A nanobody against a Sphingomonas ubiquinol-cytochrome C reductase

A threonine in a surface loop, just after a tryptophan, marked the site on this target, a Sphingomonas ubiquinol-cytochrome C reductase or possibly one domain of it. The binder was a 125-residue nanobody, numbered sequentially along its chain. All structures and outcomes here were computed, and no affinity was measured.

Target sequence: MRWLVKTEPDSYSFTDLVAEGRTEWTGIRNHTAANHLRAMAVGDDVLIYHSGKEKAAVGTATVARAAQPDGDEGWVSTSLAADVPLARPVTLALMKADPALADMAMIRQSRLSVSPITDTEWSVILRLAKG

Starting nanobody: QVQLVESGGGSVQAGGSLRLSCAASGQTLSNYYLGWFRQAPGKEREGVAALNSGFGTTYYADSVKGRFTVSLDNAKNTVYLQMNSLKPEDTALYYCAARKLSAISNPFGTAKAYWGQGTQVTVSA

Predicted complex (target, then binder):
Amino acid sequence: MRWLVKTEPDSYSFTDLVAEGRTEWTGIRNHTAANHLRAMAVGDDVLIYHSGKEKAAVGTATVARAAQPDGDEGWVSTSLAADVPLARPVTLALMKADPALADMAMIRQSRLSVSPITDTEWSVILRLAKG
Amino acid sequence: QVQLVESGGGSVQAGGSLRLSCAASGQTLSNYYLGWFRQAPGKEREGVAALNSGFGTTYYADSVKGRFTVSLDNAKNTVYLQMNSLKPEDTALYYCAARKLSAISNPFGTAKAYWGQGTQVTVSA
């Protein structure tokens, strides 16, 4: 499966993920987001999206560890390993302008920090990243 | 933007206790991963304890689980590390760190961390 993960770059950027190589993704306390984390499998592709003023997909990562308990009460964490930067950022404006991306979960549920990406949506985004 | 000042270090015999404090200024700590790290001579710095200030979840290195407790006093803008049953292996320079919470967060990550100056803990056999 494929996923999109939002992060505020002033707090934790794709460049930070590259420098660390791998990160633990903890502290998720939204039920929908936690269900997405539980559905992740090792090796799943992840698109890293910079929120805030940047509003663009900037790089890829992979799921490095399946969901495990994070504290009490059934919450979960996962791990992401850095992959590669996109050749160019794919902005939210480019995504909204493309009919193949009109129904993206991220666009329809903009407040979620993690959402699924279909195989078609993934391929379109990577094509947009090439120009 | 965040300044951190550690205190409470010192010398203690094995089996003893110490409480480290880390007072913050410039920003409240209510939206941070708050961490304690240590560096022994000749070793790399390692994460010891961390606290997600938003949800109160704590994380500990295996070597200190059951002996150390991290906590936050929001009113004093101060994070604490209670160290019990101290061992000579706990001898190190202890650093407080604060990092803004984000959707991607490593409890023991160091990206964009604010650091204190460190406080020495020495545990005699």
């Amino acid at each position: 499966m494929r996923w999109l993960v939002k992060t505020e770059p002033d707090s934790y950027s794709f460049t930070d993920l590259v420098a660390e190589g791998r990160t633990e993704w903890t502290g998720i306390r939204n039920h929908t987001a936690a269900n997405h984390l539980r559905a992740m499998a090792v090796g799943d592709d992840v698109l890293i999206y910079h929120s805030g003023k940047e509003k663009a997909a900037v790089g890829t990562a992979t799921v490095a560890r399946a969901a495990q308990p994070d504290g009490d009460e059934g919450w979960v964490s996962t791990s992401l390993a850095a992959d590669v930067p996109l050749a160019r950022p794919v902005t939210l404006a480019l995504m909204k302008a493309d009919p193949a991306l009109a129904d993206m979960a991220m666009i329809r549920q903009s407040r979620l920090s993690v959402s699924p990406i279909t195989d078609t949506e993934w391929s379109v985004i990577l094509r947009l990243a090439k120009g | 933007q965040v300044q951190l000042v550690e205190s409470g270090g010192g010398s203690v015999q094995a089996g003893g206790s110490l409480r480290l404090s880390c007072a913050a200024s410039g920003q409240t700590l209510s939206n941070y991963y708050l961490g304690w790290f240590r560096q022994a001579p000749g070793k790399e710095r390692e994460g010891v304890a961390a606290l997600n200030s938003g949800f109160g979840t704590t994380y500990y290195a295996d070597s200190v689980k059951g002996r150390f407790t991290v906590s936050l006093d929001n009113a004093k803008n101060t994070v604490y590390l209670q160290m019990n049953s101290l061992k000579p292996e706990d001898t190190a320079l202890y650093y407080c760190a604060a990092r803004k919470l984000s959707a991607i967060s490593n409890p023991f990550g160091t990206a964009k961390a604010y650091w204190g100056q460190g406080t020495q803990v020495t545990v005699s056999a």

That threonine, target T26, was met by all three binding loops: Y33 in CDR1, Y59 in CDR2, and S105 and P107 in CDR3. CDR2 also reached target G27, R29 and D70, while CDR3 ran along target T23 to T26 and ended near D16 and E20. Each step altered the running best, initially the starting nanobody.

The first step was Y to R at position 59, in CDR2, and the predicted call was much worse. The tyrosine had rested against target T26 and D70 and hydrogen-bonded to D70. Arginine might have paired with that aspartate, but it lacked the flat ring, and the variant could not be placed reliably.

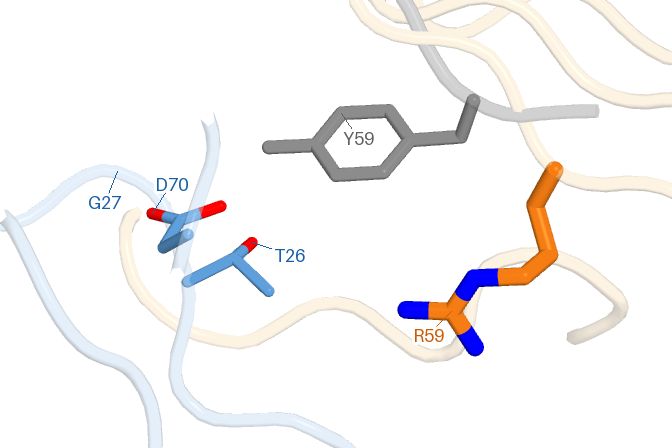
Y to R at position 59 near target T26, G27 and D70, with the old side chain gray, the new one orange and the target's residues blue. In every panel, a dashed line is a polar contact in that particular model; the description keeps to bonds found in a majority of the models.

With A to P at position 103, in CDR3, predicted binding was about level with the running best. A backbone hydrogen bond to target W25 gave way to close contact with W25 and a main-chain bond to T26. Binder S102 and I104 lost their contacts with target S11 and T23, respectively. Gains and losses seemed to cancel, and alanine stayed.

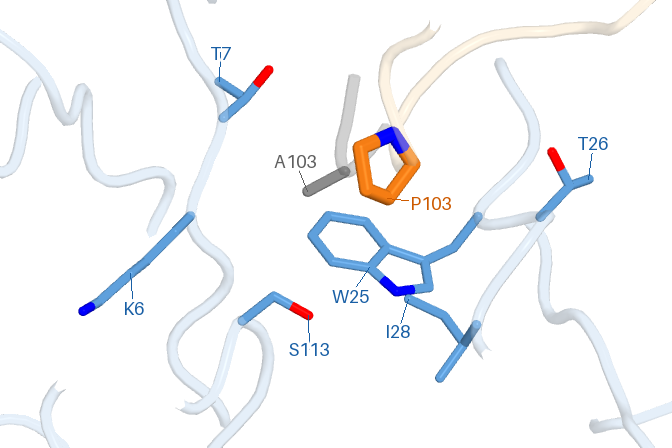
A to P at position 103, with target T7, W25, T26 and I28.

Per the model, T to W at position 57 with G to H at position 109 probably lowered affinity sharply. T57, in CDR2, had hydrogen-bonded to target R29, and G109, in CDR3, had only grazed E20. No dependable complex emerged, and either added ring could have been responsible.

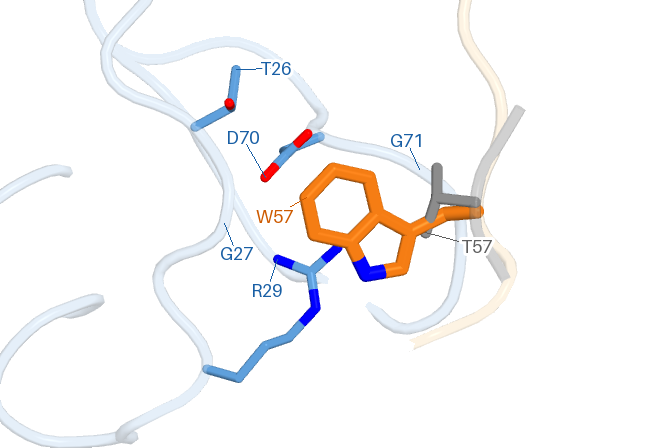
T to W at position 57, with target G27, R29 and D70.

Y to D at position 59 yielded a much looser predicted binder, with no clear binding geometry. The replacement removed the ring from target T26 and would have brought a negative charge toward D70, where repulsion was plausible.

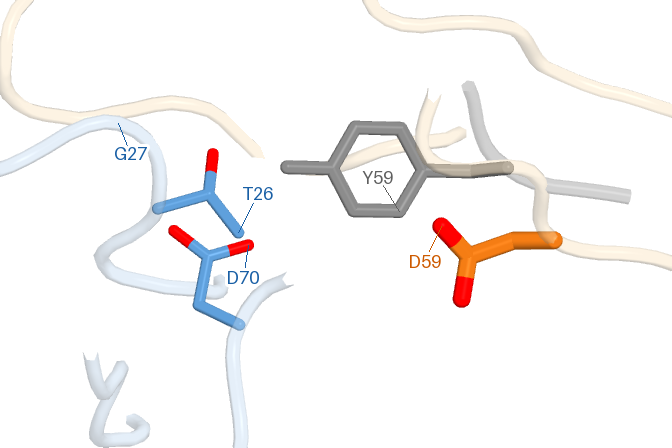
Y to D at position 59, with target T26, G27 and D70.

For Y to L at position 59, the predicted call was much worse, and the docking was uncertain. Leucine kept hydrophobic bulk but could not hydrogen-bond to target D70. Positive, negative and aliphatic replacements had now fared alike, suggesting that tyrosine's combination of ring and hydroxyl mattered.

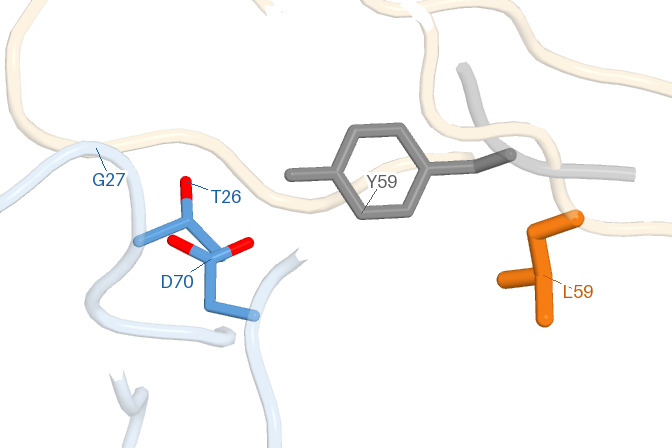
Y to L at position 59, with target T26, G27 and D70.

S to V at position 105, in CDR3, brought predicted binding down against the running best. Valine kept a backbone hydrogen bond to target T26, but the main-chain pairing shifted from T26 to E24, and binder S102 lost contact with target S11. A branched side chain may have fitted poorly so near the target's backbone.

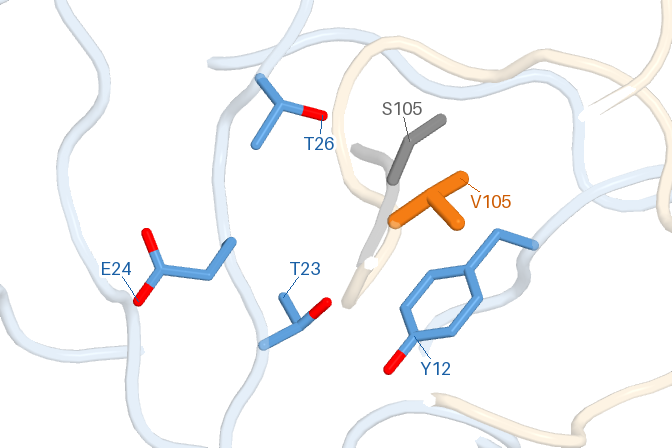
S to V at position 105, with target T23, E24 and T26.

According to the model, S to Y at position 105 with T to Y at position 110 probably cut affinity severely. These CDR3 residues had made backbone hydrogen bonds to target T26 and E20, respectively. The variant had no trustworthy placement, perhaps because one ring or both obstructed the close approach such bonds require.

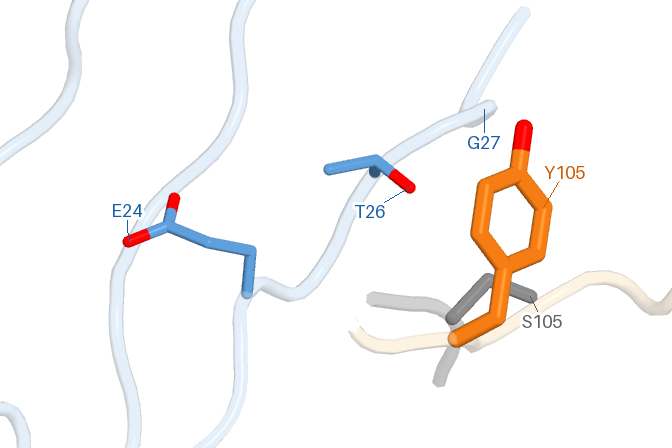
S to Y at position 105, with target E24, T26 and G27.

N to Y at position 106 and A to W at position 111, applied together in CDR3, yielded a far looser predicted binder. N106 had lain against target T23 and E24, pairing backbones with E24. A111 had nestled against Y12 and D16 and bonded through its backbone to E20. Crowding was possible at either position, but no reliable complex was available to show it.

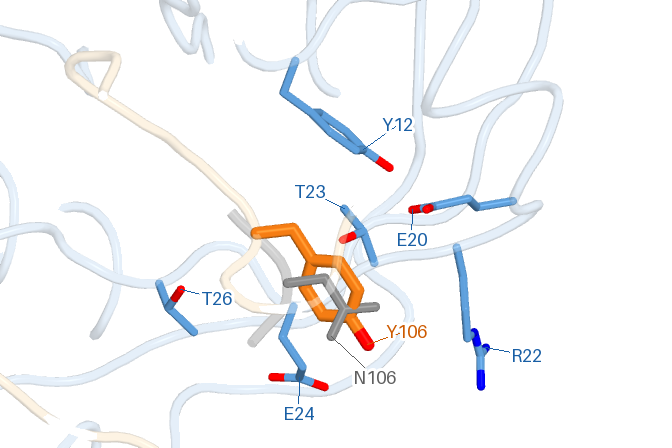
N to Y at position 106, with target T23, E24 and T26.

For Y to F at position 33 with S to A at position 105, the predicted call was better, and both were carried forward. Each removed a hydroxyl. F33 lost the hydrogen bond to target T26 and only brushed it, while A105 kept a backbone bond to T26 and switched its main-chain pairing to E24. Binder A103 traded its bond to target W25 for a main-chain bond to G27, and S102 loosened from S11. Valine had made the same switch at 105, so that alone did not explain the gain. Alanine's smallness may have helped, but neither replacement was tested singly.

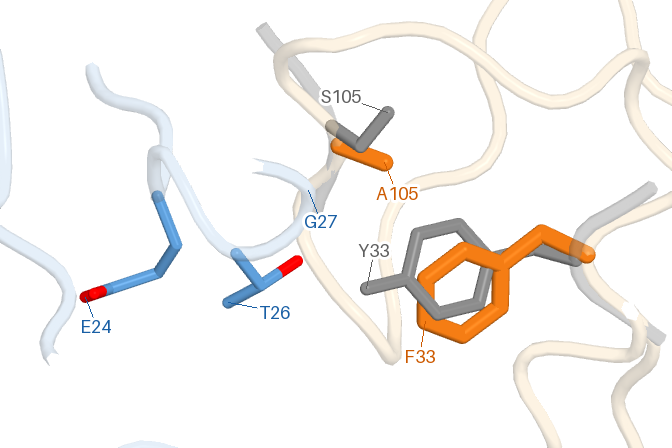
S to A at position 105 and Y to F at position 33, with target E24, T26 and G27.

With L to T at position 101, in CDR3, predicted binding fell far below the new running best. Both residues scarcely reached target S11, so direct contacts did not explain the drop. Binder A103 lost its bond to target G27, hinting that leucine had supported the loop's shape.

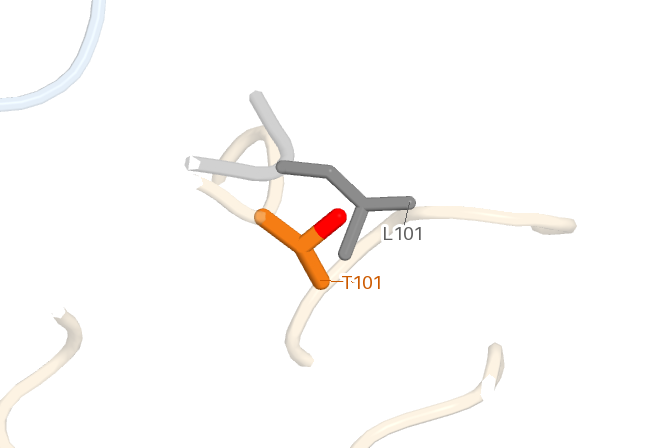
L to T at position 101, with no target residue near enough to be drawn.

Per the model, F to L at position 55 with S to R at position 102 probably lowered affinity greatly. In CDR2, leucine still leaned on target G27 and R29. In CDR3, arginine settled against S11, which serine had only skimmed, and I104 gained contact with target I28. However, hydrogen bonds from binder T57, A103 and A105 to target R29, G27 and E24, respectively, disappeared. The added contacts apparently could not make up for them.

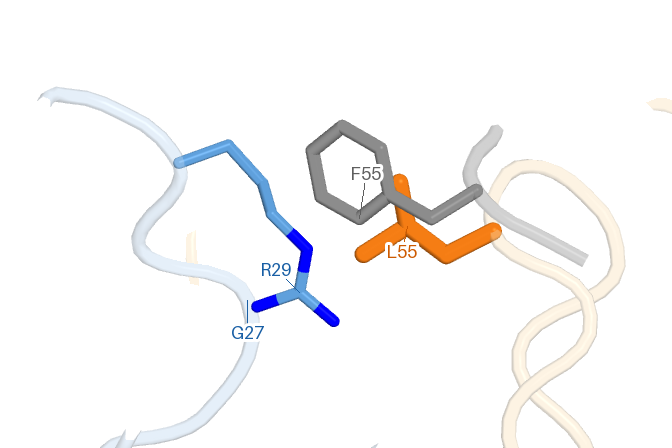
F to L at position 55, with target G27 and R29.

F to I at position 55 and T to D at position 57 yielded a much looser predicted binder whose position was unresolved. The pair removed the ring lying on target G27 and R29 and the threonine bonded to R29. Aspartate might have attracted that arginine, but any such benefit did not rescue the combination.

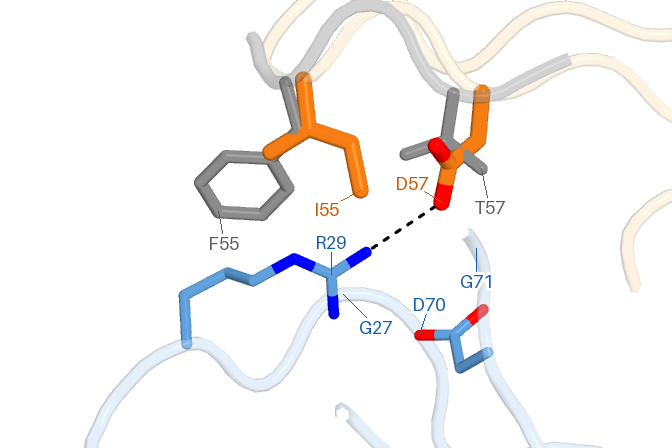
T to D at position 57 and F to I at position 55, with target G27, R29 and D70.

For N to H at position 106, the predicted call was much better, and histidine was carried forward. In the running best, asparagine had rested only on target T23. Histidine lay against both T23 and E24 and made a backbone hydrogen bond to T23. Binder F33 also closed onto target T26, and N52 in CDR2 bonded to the T26 backbone. The compact, polar ring probably covered this strand better and helped seat the other loops.

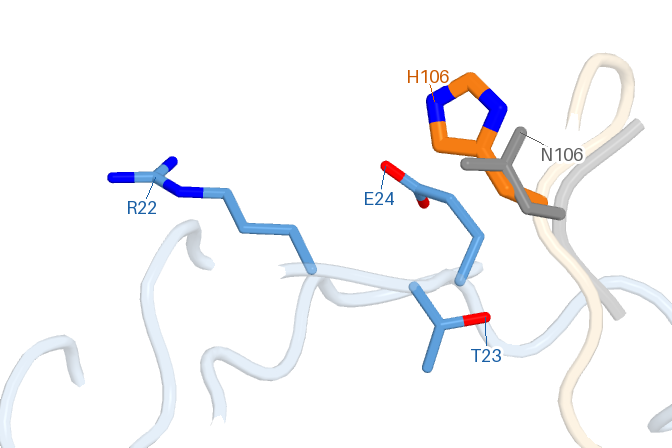
N to H at position 106, with target R22, T23 and E24.

With N to Y at position 52 and A to I at position 103, predicted binding dropped steeply against the running best. N52 had bonded to the backbone of target T26, while A103 had sat against W25 and paired with G27. Either larger residue might have pushed the chains apart, though no credible complex was obtained.

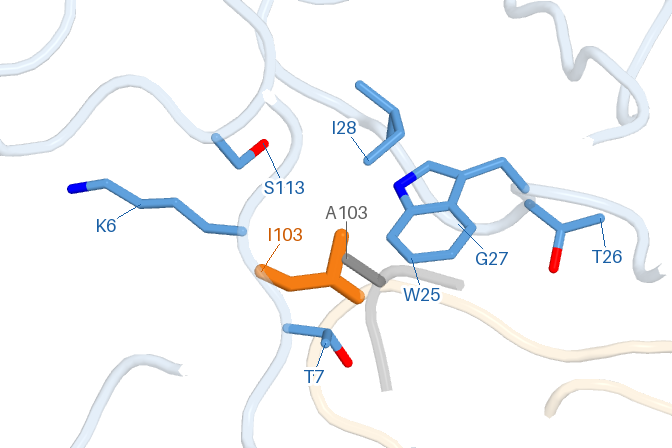
A to I at position 103, with target W25, T26, G27 and I28.

In the model, N to P at position 52 with Y to W at position 59 probably weakened affinity greatly, leaving the binding mode uncertain. Proline could not offer asparagine's bond to target T26, and tryptophan, though aromatic, lacked tyrosine's hydroxyl for D70. Their effects could not be separated.

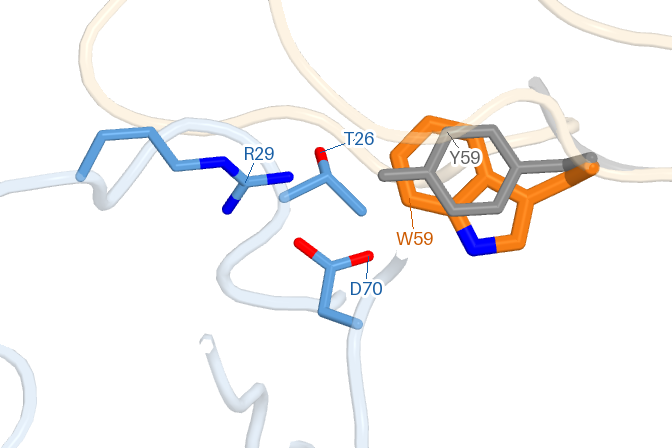
Y to W at position 59, laid onto the earlier design's pose, with target T26, R29 and D70.

A to E at position 105 yielded a far looser predicted binder, with no well-defined docking. Alanine had bonded through its backbone to target E24 and T26. Glutamate added length and a like charge near E24, and the result agreed with the other variants in suggesting little room here.

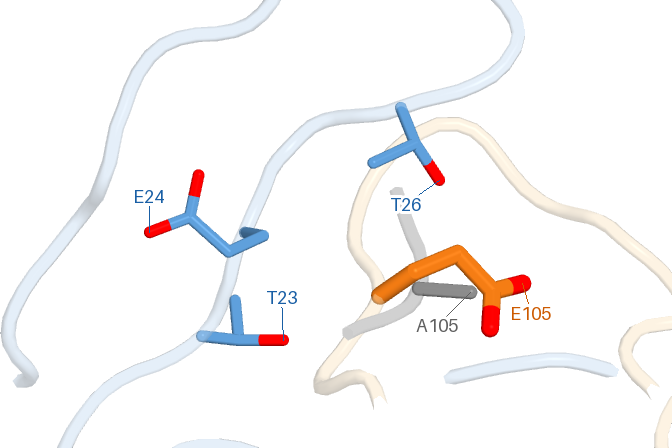
A to E at position 105, with target T23, E24 and T26.

For F to E at position 55, the predicted call was much worse, and no placement was convincing. Phenylalanine had covered target G27 and R29. As every variant lacking it fared poorly, this patch seemed to prefer a flat face to a charge complementing the arginine.

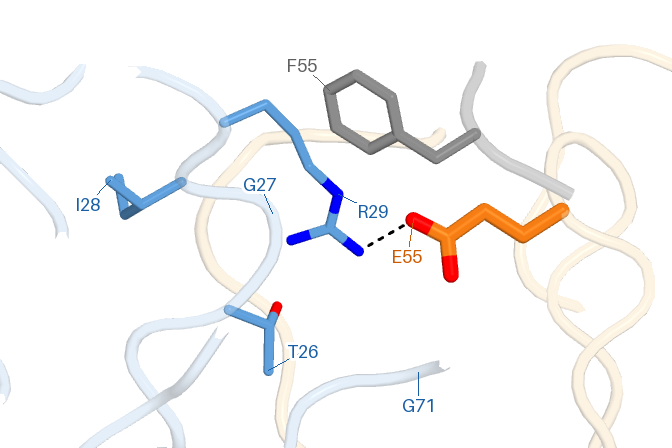
F to E at position 55, with target G27, I28 and R29.

The best design overall carried Y to F at position 33, S to A at position 105 and N to H at position 106. It was predicted to bind far better than the start, with a confidently modelled interface.

Final nanobody: QVQLVESGGGSVQAGGSLRLSCAASGQTLSNYFLGWFRQAPGKEREGVAALNSGFGTTYYADSVKGRFTVSLDNAKNTVYLQMNSLKPEDTALYYCAARKLSAIAHPFGTAKAYWGQGTQVTVSA

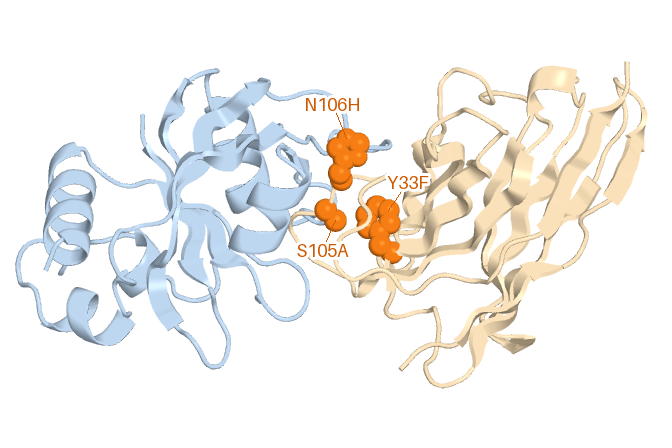
The final complex, with the target pale blue, the binder pale orange and side chains differing from the start as orange spheres.

The predictions favored a CDR3 lying close along target T23 to G27, held by backbone hydrogen bonds, with alanine or proline at binder position 103, a small residue at 105 and histidine at 106. Binder F33 and N52 met target T26, while CDR2 was best served by F55 over G27 and R29, T57 bonding to R29, and Y59 bridging T26 and D70. Binder I104, against target V5, T7, Y12, T23 and W25, and K112, in a salt bridge with D16, completed the interface, although neither was varied. The predictions disfavored replacing Y59, trading F55 for a charge, enlarging position 105 and swapping L101 for threonine. Large rings at 52, 57 and 109 to 111 also fared poorly, but were tried only alongside other replacements.